Antibody swaps against a bacterial NifU N-terminal domain protein

The target was a bacterial protein containing a NifU N-terminal domain, a fold associated with iron-sulfur cluster assembly. The site combined glutamate-rich helices, a strand and an adjoining loop.

Target sequence: MHEAIRTYYQKLLKTGFEYTGEIKNASIFLKTFGAVSPVCGSPDDFLFLYIQVDNNRISDIKYQCITDPTTNVAIEVLCSLVKGKTLEEASLLKADAFNQFLGCEDELMQEKAEFLLEFLKEEVLRYKTQTK

Starting antibody Fv: VH: DVQLQESGPSLVKPSQTLSLTCSVTGDSKSMSYSSWIRKFPGNRLEYMGFVSRYGYTNYNPSLKSRISITRDTSKNQYYLDLNSVTTEDTATYYCANIRKGYWGQGTLVTVSA VL: DIVLTQSPATLSVTPGNSVSLSCRASQSVDHYLHWYQQKSHESPRLLIKYASLLHSGIPSRFSGSGSGTDFTLSINSVETEDFGMYFCQQSDRSPLTFGGGTKLEIK

This is the structural model for those sequences.
Amino acid sequence: MHEAIRTYYQKLLKTGFEYTGEIKNASIFLKTFGAVSPVCGSPDDFLFLYIQVDNNRISDIKYQCITDPTTNVAIEVLCSLVKGKTLEEASLLKADAFNQFLGCEDELMQEKAEFLLEFLKEEVLRYKTQTK
Amino acid sequence: DVQLQESGPSLVKPSQTLSLTCSVTGDSKSMSYSSWIRKFPGNRLEYMGFVSRYGYTNYNPSLKSRISITRDTSKNQYYLDLNSVTTEDTATYYCANIRKGYWGQGTLVTVSA
Amino acid sequence: DIVLTQSPATLSVTPGNSVSLSCRASQSVDHYLHWYQQKSHESPRLLIKYASLLHSGIPSRFSGSGSGTDFTLSINSVETEDFGMYFCQQSDRSPLTFGGGTKLEIK
Repeated sequence: MHEAIRTYYQKLLKTGFEYTGEIKNASIFLKTFGAVSPVCGSPDDFLFLYIQVDNNRISDIKYQCITDPTTNVAIEVLCSLVKGKTLEEASLLKADAFNQFLGCEDELMQEKAEFLLEFLKEEVLRYKTQTK
Repeated sequence: DVQLQESGPSLVKPSQTLSLTCSVTGDSKSMSYSSWIRKFPGNRLEYMGFVSRYGYTNYNPSLKSRISITRDTSKNQYYLDLNSVTTEDTATYYCANIRKGYWGQGTLVTVSA
Repeated sequence: DIVLTQSPATLSVTPGNSVSLSCRASQSVDHYLHWYQQKSHESPRLLIKYASLLHSGIPSRFSGSGSGTDFTLSINSVETEDFGMYFCQQSDRSPLTFGGGTKLEIK
């Protein structure tokens, strides 16, 4: 684990994971687990991501997970990057935004970021087709 | 573009281990894991399991005692071992990345004495 | 395990007409239902992700709808290359499961 990622994880342990939780009747719900996703570190790991959309913007975002520390950092960074953005802005994010946020370049973090961003983009597209 | 190709024996005797290889070519970095799926006579498809690029595995509980899925990232290859086969294991075996929609052509394996 | 029941088992259609294929799940799978096409001697081809999202490179005459337990794949103006088997597949929970398939054949 890159030192910058470990430092951010230690910060989360001290201050709390800001985006943990759930949203009832979320506008967008992402679900994945180790049986179907490389983002999860082991077969029993999971990620549930809840997104509230108001006026084409992500007004709230929460998650529940059991994952490795690197993945947990990736999820927290994703939430920080997309909260308050329009759905279009969120769908255009690139994995290098995670590097800029963390102040490092890490291949494993990039791989997790690419997966999370692609999965988010697919779910946003599905959501848009349902709402118009 | 990613291409997947299964290889291995087409005939295996009962009680032996069925061993198959999945070779990945093209943009192999876009492939974070590989799954094995089999299609029985009569068009029934069964998910067998996967291994991630980092060595994490998940197996269908129906196969858990007999199955092993492994990888060699330096060769871009994934492997299926299915122990103690019976004639009921006769099927076409596919390697795939189900989420991305990448599938191999499949290889028919017959289990017969 | 989640059982996916596809109907009809066989559907005969004249090219140019439209069809709908059904997939019913034994429990809710939310929108984690996907559709595949498989022609004779070919590998499965992903058509629809997440009930309704058209996969890259798939013609727009294919569409999907539904959520929860009832799902539909629609083909508008069937072409001769569309004949073959169609499978639904769920990814809501482990193990991943497939439907028994619908054969689309020329009338």

H: and L: mark the binder's heavy and light chains, each numbered sequentially, and unprefixed residues are the target's. All structures and outcomes came from computational predictions, with nothing measured.

The first design combined H:Phe50→Lys and H:Arg99→Leu. The phenylalanine had rested on Ala35, while the arginine lay against Phe115 and formed a salt bridge with Glu122. The pair ranked far worse than the start, and no reliable pose emerged. Putting a charge beside a nonpolar loop residue or removing the salt bridge could each have contributed.

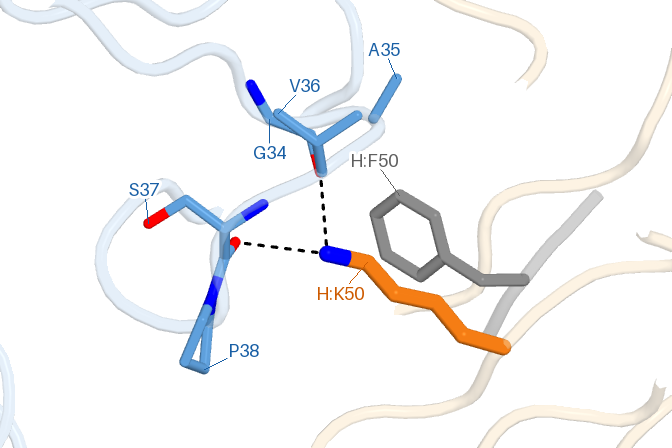
H:Phe50→Lys beside the Gly34 to Pro38 loop, with the old side chain gray, the new one orange and target residues blue. The close-ups each come from a single predicted structure, whose polar contacts are dashed; the text follows the consensus of the predictions, so the two can differ.

H:Asn58→Asp altered another residue touching Ala35. Predicted affinity was about the same, so the start remained the working design. Aspartate, similar in shape, kept the contact, which apparently did not depend on the amide.

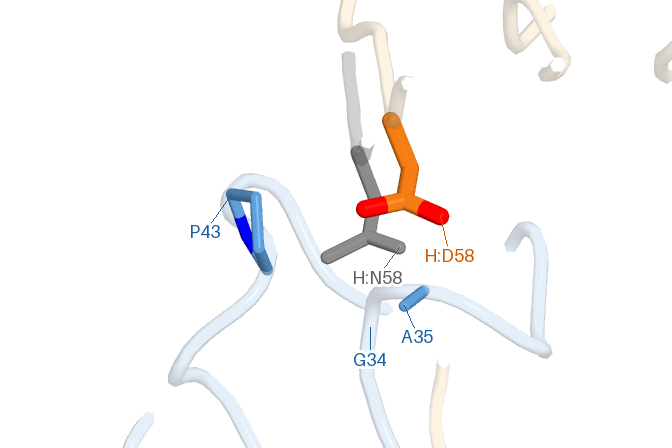
H:Asn58→Asp with Gly34, Ala35 and Pro43.

Next came H:Ser32→Asn with L:Leu96→Ile. The serine had only grazed Pro38 and Glu111, and the leucine sat against Val36. The modelled interaction got much stronger, and this became the working design. Asparagine reached Phe115 and hydrogen-bonded to Glu118, while isoleucine stayed on Val36. H:Tyr33 gained contact with Phe115 and H:Ser52 with Pro38, and H:Tyr54 added a backbone hydrogen bond to Glu111. H:Arg99 left Phe115, and L:Tyr50 left Phe119. The longer polar side chain plausibly helped reseat the heavy chain, but neither swap was made alone.

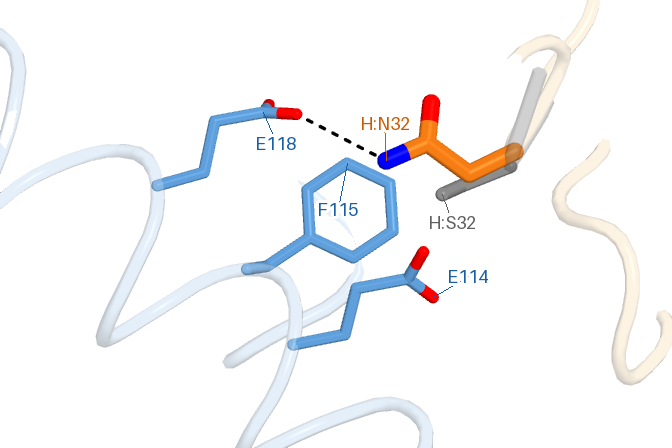
H:Ser32→Asn with Glu114, Phe115 and Glu118, the old binder overlaid on the new pose.

L:Asp92→Gln replaced a salt-bridge partner of Lys31. The swap was expected to hurt and was dropped. Glutamine only skimmed Lys31 and Phe33, and the H:Tyr54 hydrogen bond to Glu111 and the L:Tyr50 contact with Arg126 disappeared. A neutral amide probably could not replace the charge pairing.

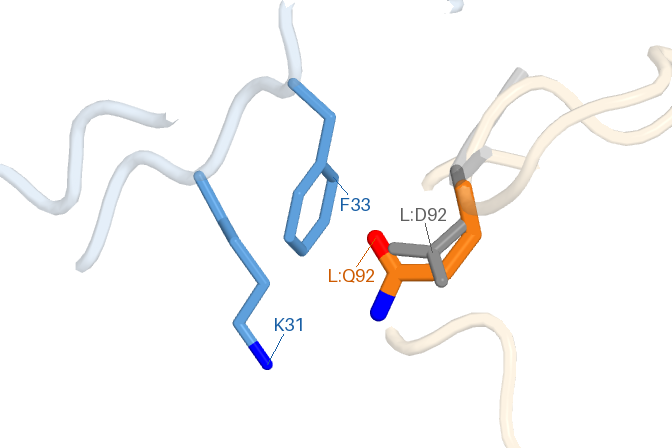
L:Asp92→Gln with Lys31 and Phe33.

L:Ser94→Met lengthened a residue at the edge of Ala35 and Val36. Predicted affinity was far lower, and serine stayed. Methionine did settle against Ala35, so the contacts did not explain the loss, though space near the loop may have been tight.

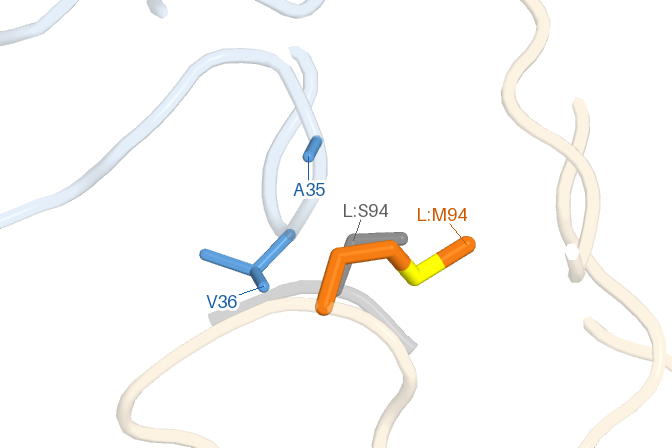
L:Ser94→Met with Ala35 and Val36.

H:Tyr54→Arg changed a residue that lay across Glu107, Leu108 and Glu111, with a backbone hydrogen bond to Glu111. It was predicted to stabilize the complex and joined the working design. Arginine preserved those contacts, although H:Tyr56 lost touch with Gly34, L:Ile96 with Val36, and H:Lys100 lost a salt bridge to Glu118. Positive charge likely suited this acidic patch, even without a new salt bridge.

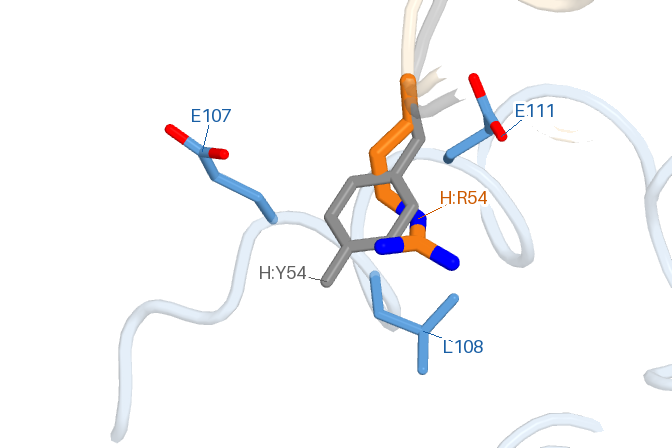
H:Tyr54→Arg with Glu107, Leu108 and Glu111.

L:Ser94→Gly removed a side chain that now rested on Ala35. This design ranked better and was carried forward. Glycine made only glancing contact with Ala35 and Val36. Together with the methionine result, this suggested that room or backbone freedom mattered more here than added contact.

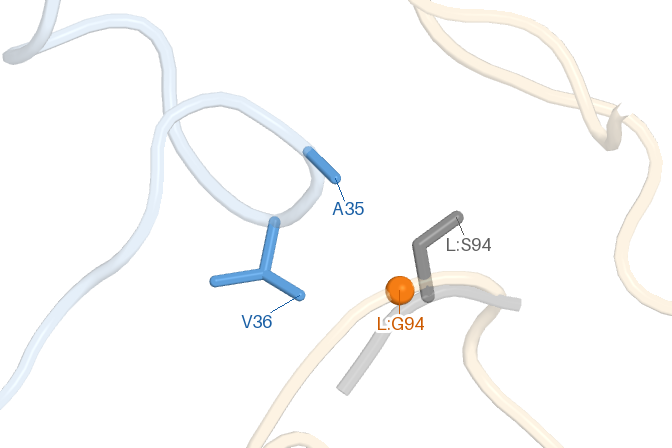
L:Ser94→Gly with Ala35 and Val36.

H:Asn32→Val replaced the residue touching Phe115 and hydrogen-bonding to Glu118. The modelled interaction got weaker, so asparagine was retained. Valine leaned on Glu111 instead. H:Tyr33 lost Phe115, H:Ser52 lost Pro38, and H:Arg99 lost its salt bridge to Glu118. A new bridge from H:Arg53 to Glu114 and contacts from L:Tyr32 and L:Tyr50 to Phe119 did not compensate. Asparagine seemed to anchor the pose through a hydrogen bond that valine's side chain could not make and serine was probably too short for.

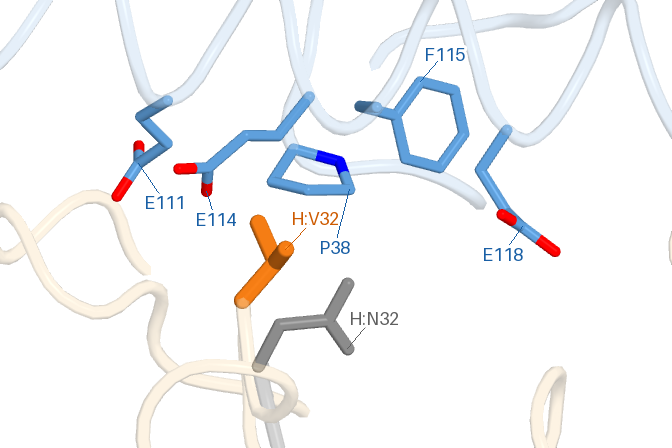
H:Asn32→Val with Pro38, Glu111, Glu114, Phe115 and Glu118.

H:Phe50→Leu exchanged the ring that by then covered Val36, Ser37 and Pro38. Predicted affinity was lower, and the swap was discarded. Leucine found no lasting contact, and H:Arg54 came away from Leu108. The loop apparently needed a broad aromatic face, which the earlier lysine also lacked.

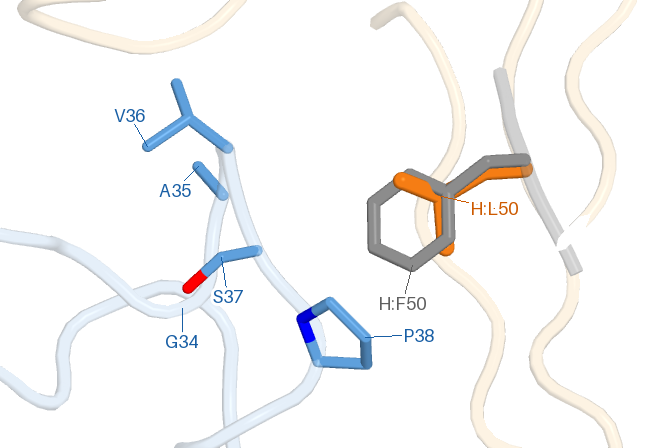
H:Phe50→Leu beside the Gly34 to Pro38 loop.

L:Ser91→Asp put a charge on a residue that scarcely reached Val36. The ranking hardly moved, and the working design stood. Aspartate remained just as peripheral, which probably explained the tolerance.

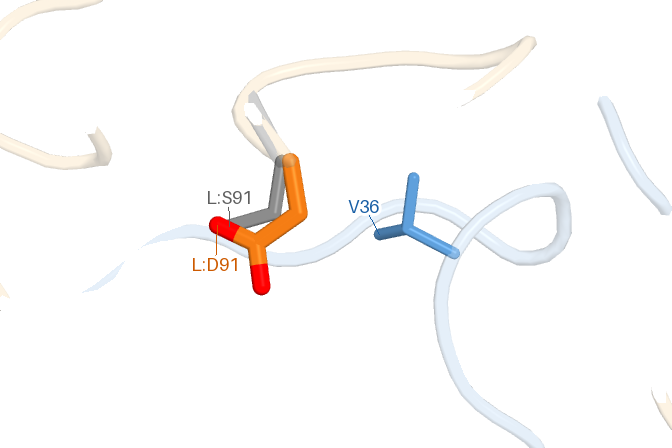
L:Ser91→Asp with Val36.

H:Tyr33→Leu replaced a ring lying against Phe115. It was expected to make little difference and was not adopted. Leucine held the same contact, suggesting that nonpolar bulk was enough here.

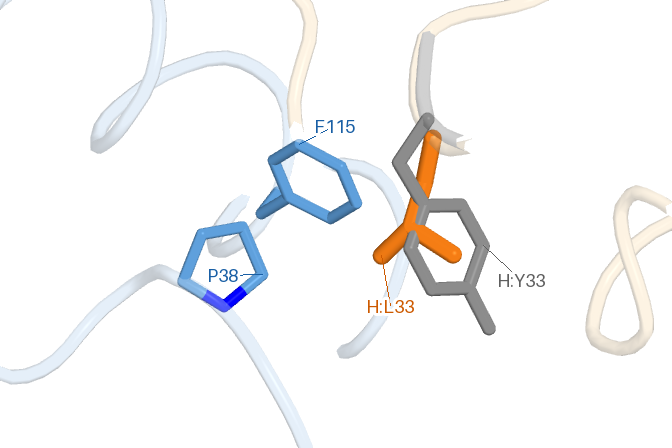
H:Tyr33→Leu with Pro38 and Phe115.

L:Tyr32→Arg was paired with L:Asp92→Trp. The tyrosine had rested on Lys31 and hydrogen-bonded to its backbone and to Glu123, while the aspartate paired with the lysine's charge. The combination was predicted to destabilize the complex substantially and was set aside. Arginine formed a salt bridge with Glu123, tryptophan lay against Lys31, and H:Tyr56 reached Ser42. However, L:Asp30 also lost its bridge to Lys31, and L:Tyr50 left Arg126. Stripping Lys31 of its polar partners was a likely cost, though the swaps could not be separated.

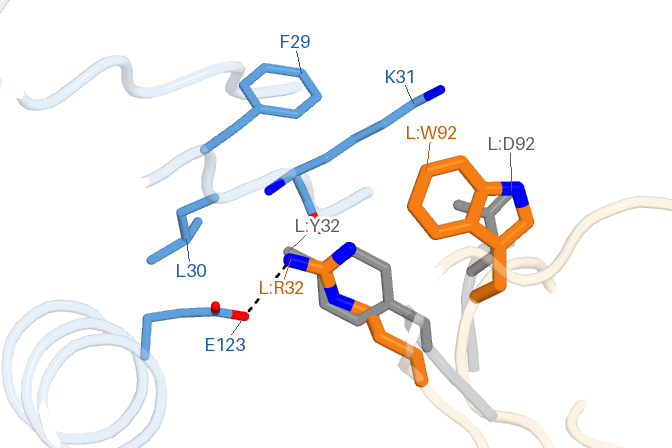
L:Tyr32→Arg and L:Asp92→Trp with Phe29, Leu30, Lys31 and Glu123.

Another design joined L:Tyr50→Arg to L:Gly94→Tyr. The original tyrosine had lain along Glu122 and Arg126, hydrogen-bonding to the glutamate, and the glycine just brushed Ala35 and Val36. It ranked far worse and was not kept. No dependable pose was obtained. Bulk at L:94 may have crowded the loop, as suspected for methionine, or the new arginine may have repelled Arg126.

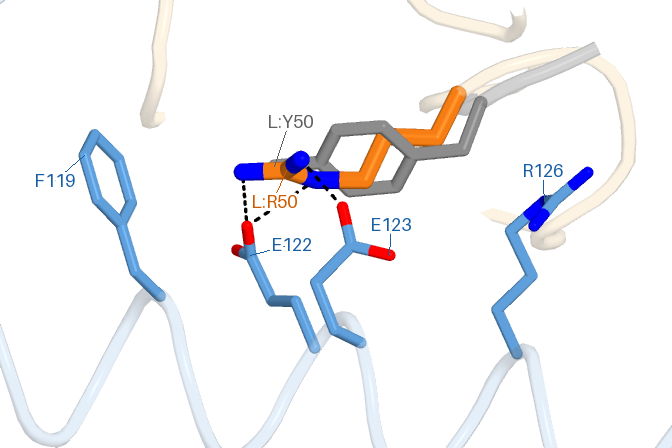
L:Tyr50→Arg with Phe119, Glu122, Glu123 and Arg126.

H:Arg99→Gly came with L:Arg93→Lys. The heavy-chain arginine had bridged Glu118 and Glu122 and touched Phe119, while the light-chain one rested on Phe33. Predicted affinity fell sharply, and both arginines stayed. Glycine held no persistent contact, and lysine sat near the like-charged Lys31. H:Phe50 lost Val36 and H:Ser52 lost Pro38, although L:Tyr32 and L:Tyr50 gained Phe119 and L:Lys49 settled against Glu122. An emptied space, charge repulsion or both could have been responsible.

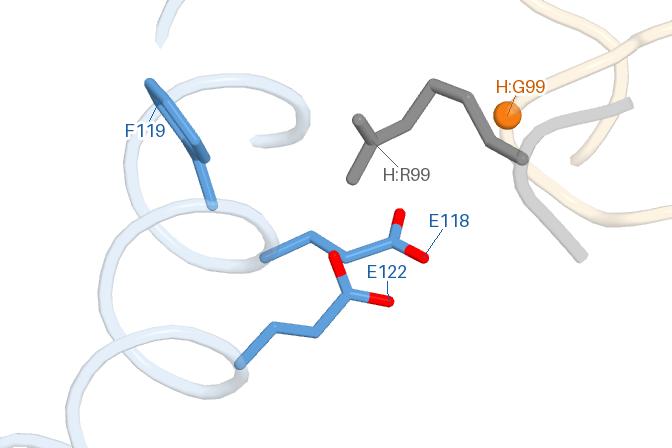
H:Arg99→Gly with Glu118, Phe119 and Glu122.

H:Arg99→Phe changed the same partner of Glu118, Phe119 and Glu122, this time alone. The modelled interaction was about as strong as before, and the working design kept arginine. Phenylalanine nestled among Val36, Phe115 and Phe119, so nonpolar packing apparently offset the lost salt bridges.

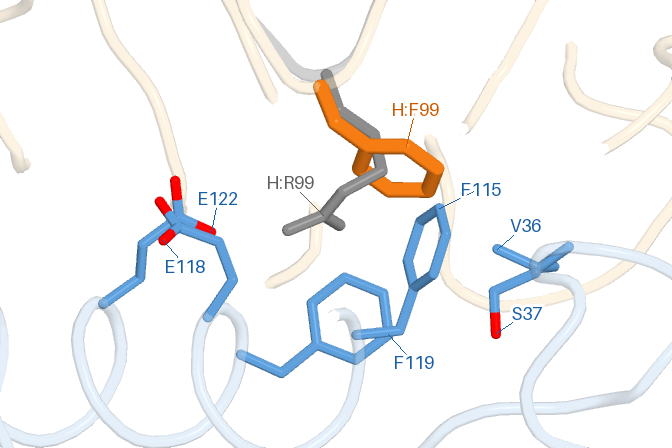
H:Arg99→Phe with Val36, Ser37, Phe115, Glu118, Phe119 and Glu122.

The best design overall carried H:Ser32→Asn, H:Tyr54→Arg, L:Ser94→Gly and L:Leu96→Ile. It ranked far better than the start, and its interface was predicted with confidence.

Final sequence: VH: DVQLQESGPSLVKPSQTLSLTCSVTGDSKSMNYSSWIRKFPGNRLEYMGFVSRRGYTNYNPSLKSRISITRDTSKNQYYLDLNSVTTEDTATYYCANIRKGYWGQGTLVTVSA VL: DIVLTQSPATLSVTPGNSVSLSCRASQSVDHYLHWYQQKSHESPRLLIKYASLLHSGIPSRFSGSGSGTDFTLSINSVETEDFGMYFCQQSDRGPITFGGGTKLEIK

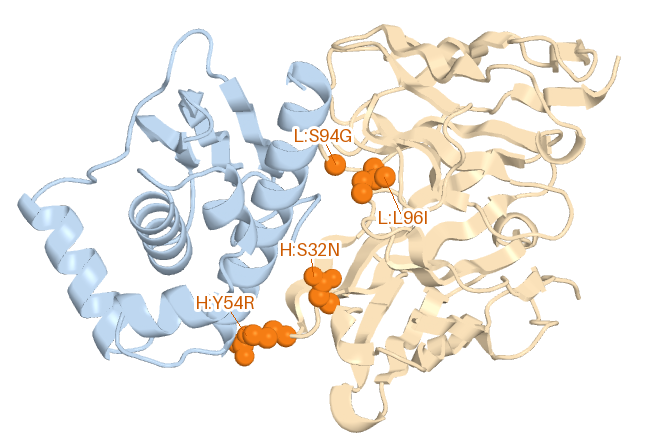
The whole final complex, with the target pale blue, the binder pale orange and side chains that differ from the start as orange spheres.

Along the target's acidic helices, the predictions favored asparagine at H:32 to reach Phe115 and Glu118, and arginine at H:54 beside Glu107 and Glu111. Either tyrosine or leucine at H:33 served against Phe115. H:99 accepted a large side chain, whether arginine for Glu118 and Glu122 or phenylalanine for the nearby nonpolar patch. At the loop, the preference was for an aromatic ring at H:50 and glycine at L:94, with isoleucine at L:96 against Val36. Lys31 was best met by aspartate at L:92, alongside L:Asp30 and L:Tyr32. L:Tyr50 held Glu122 and Arg126, though neither light-chain tyrosine was tested alone. H:58 and L:91 tolerated aspartate without gain. The predictions argued against bulk at L:94, losing the ring at H:50, valine at H:32, and removing the negative charge that faced Lys31.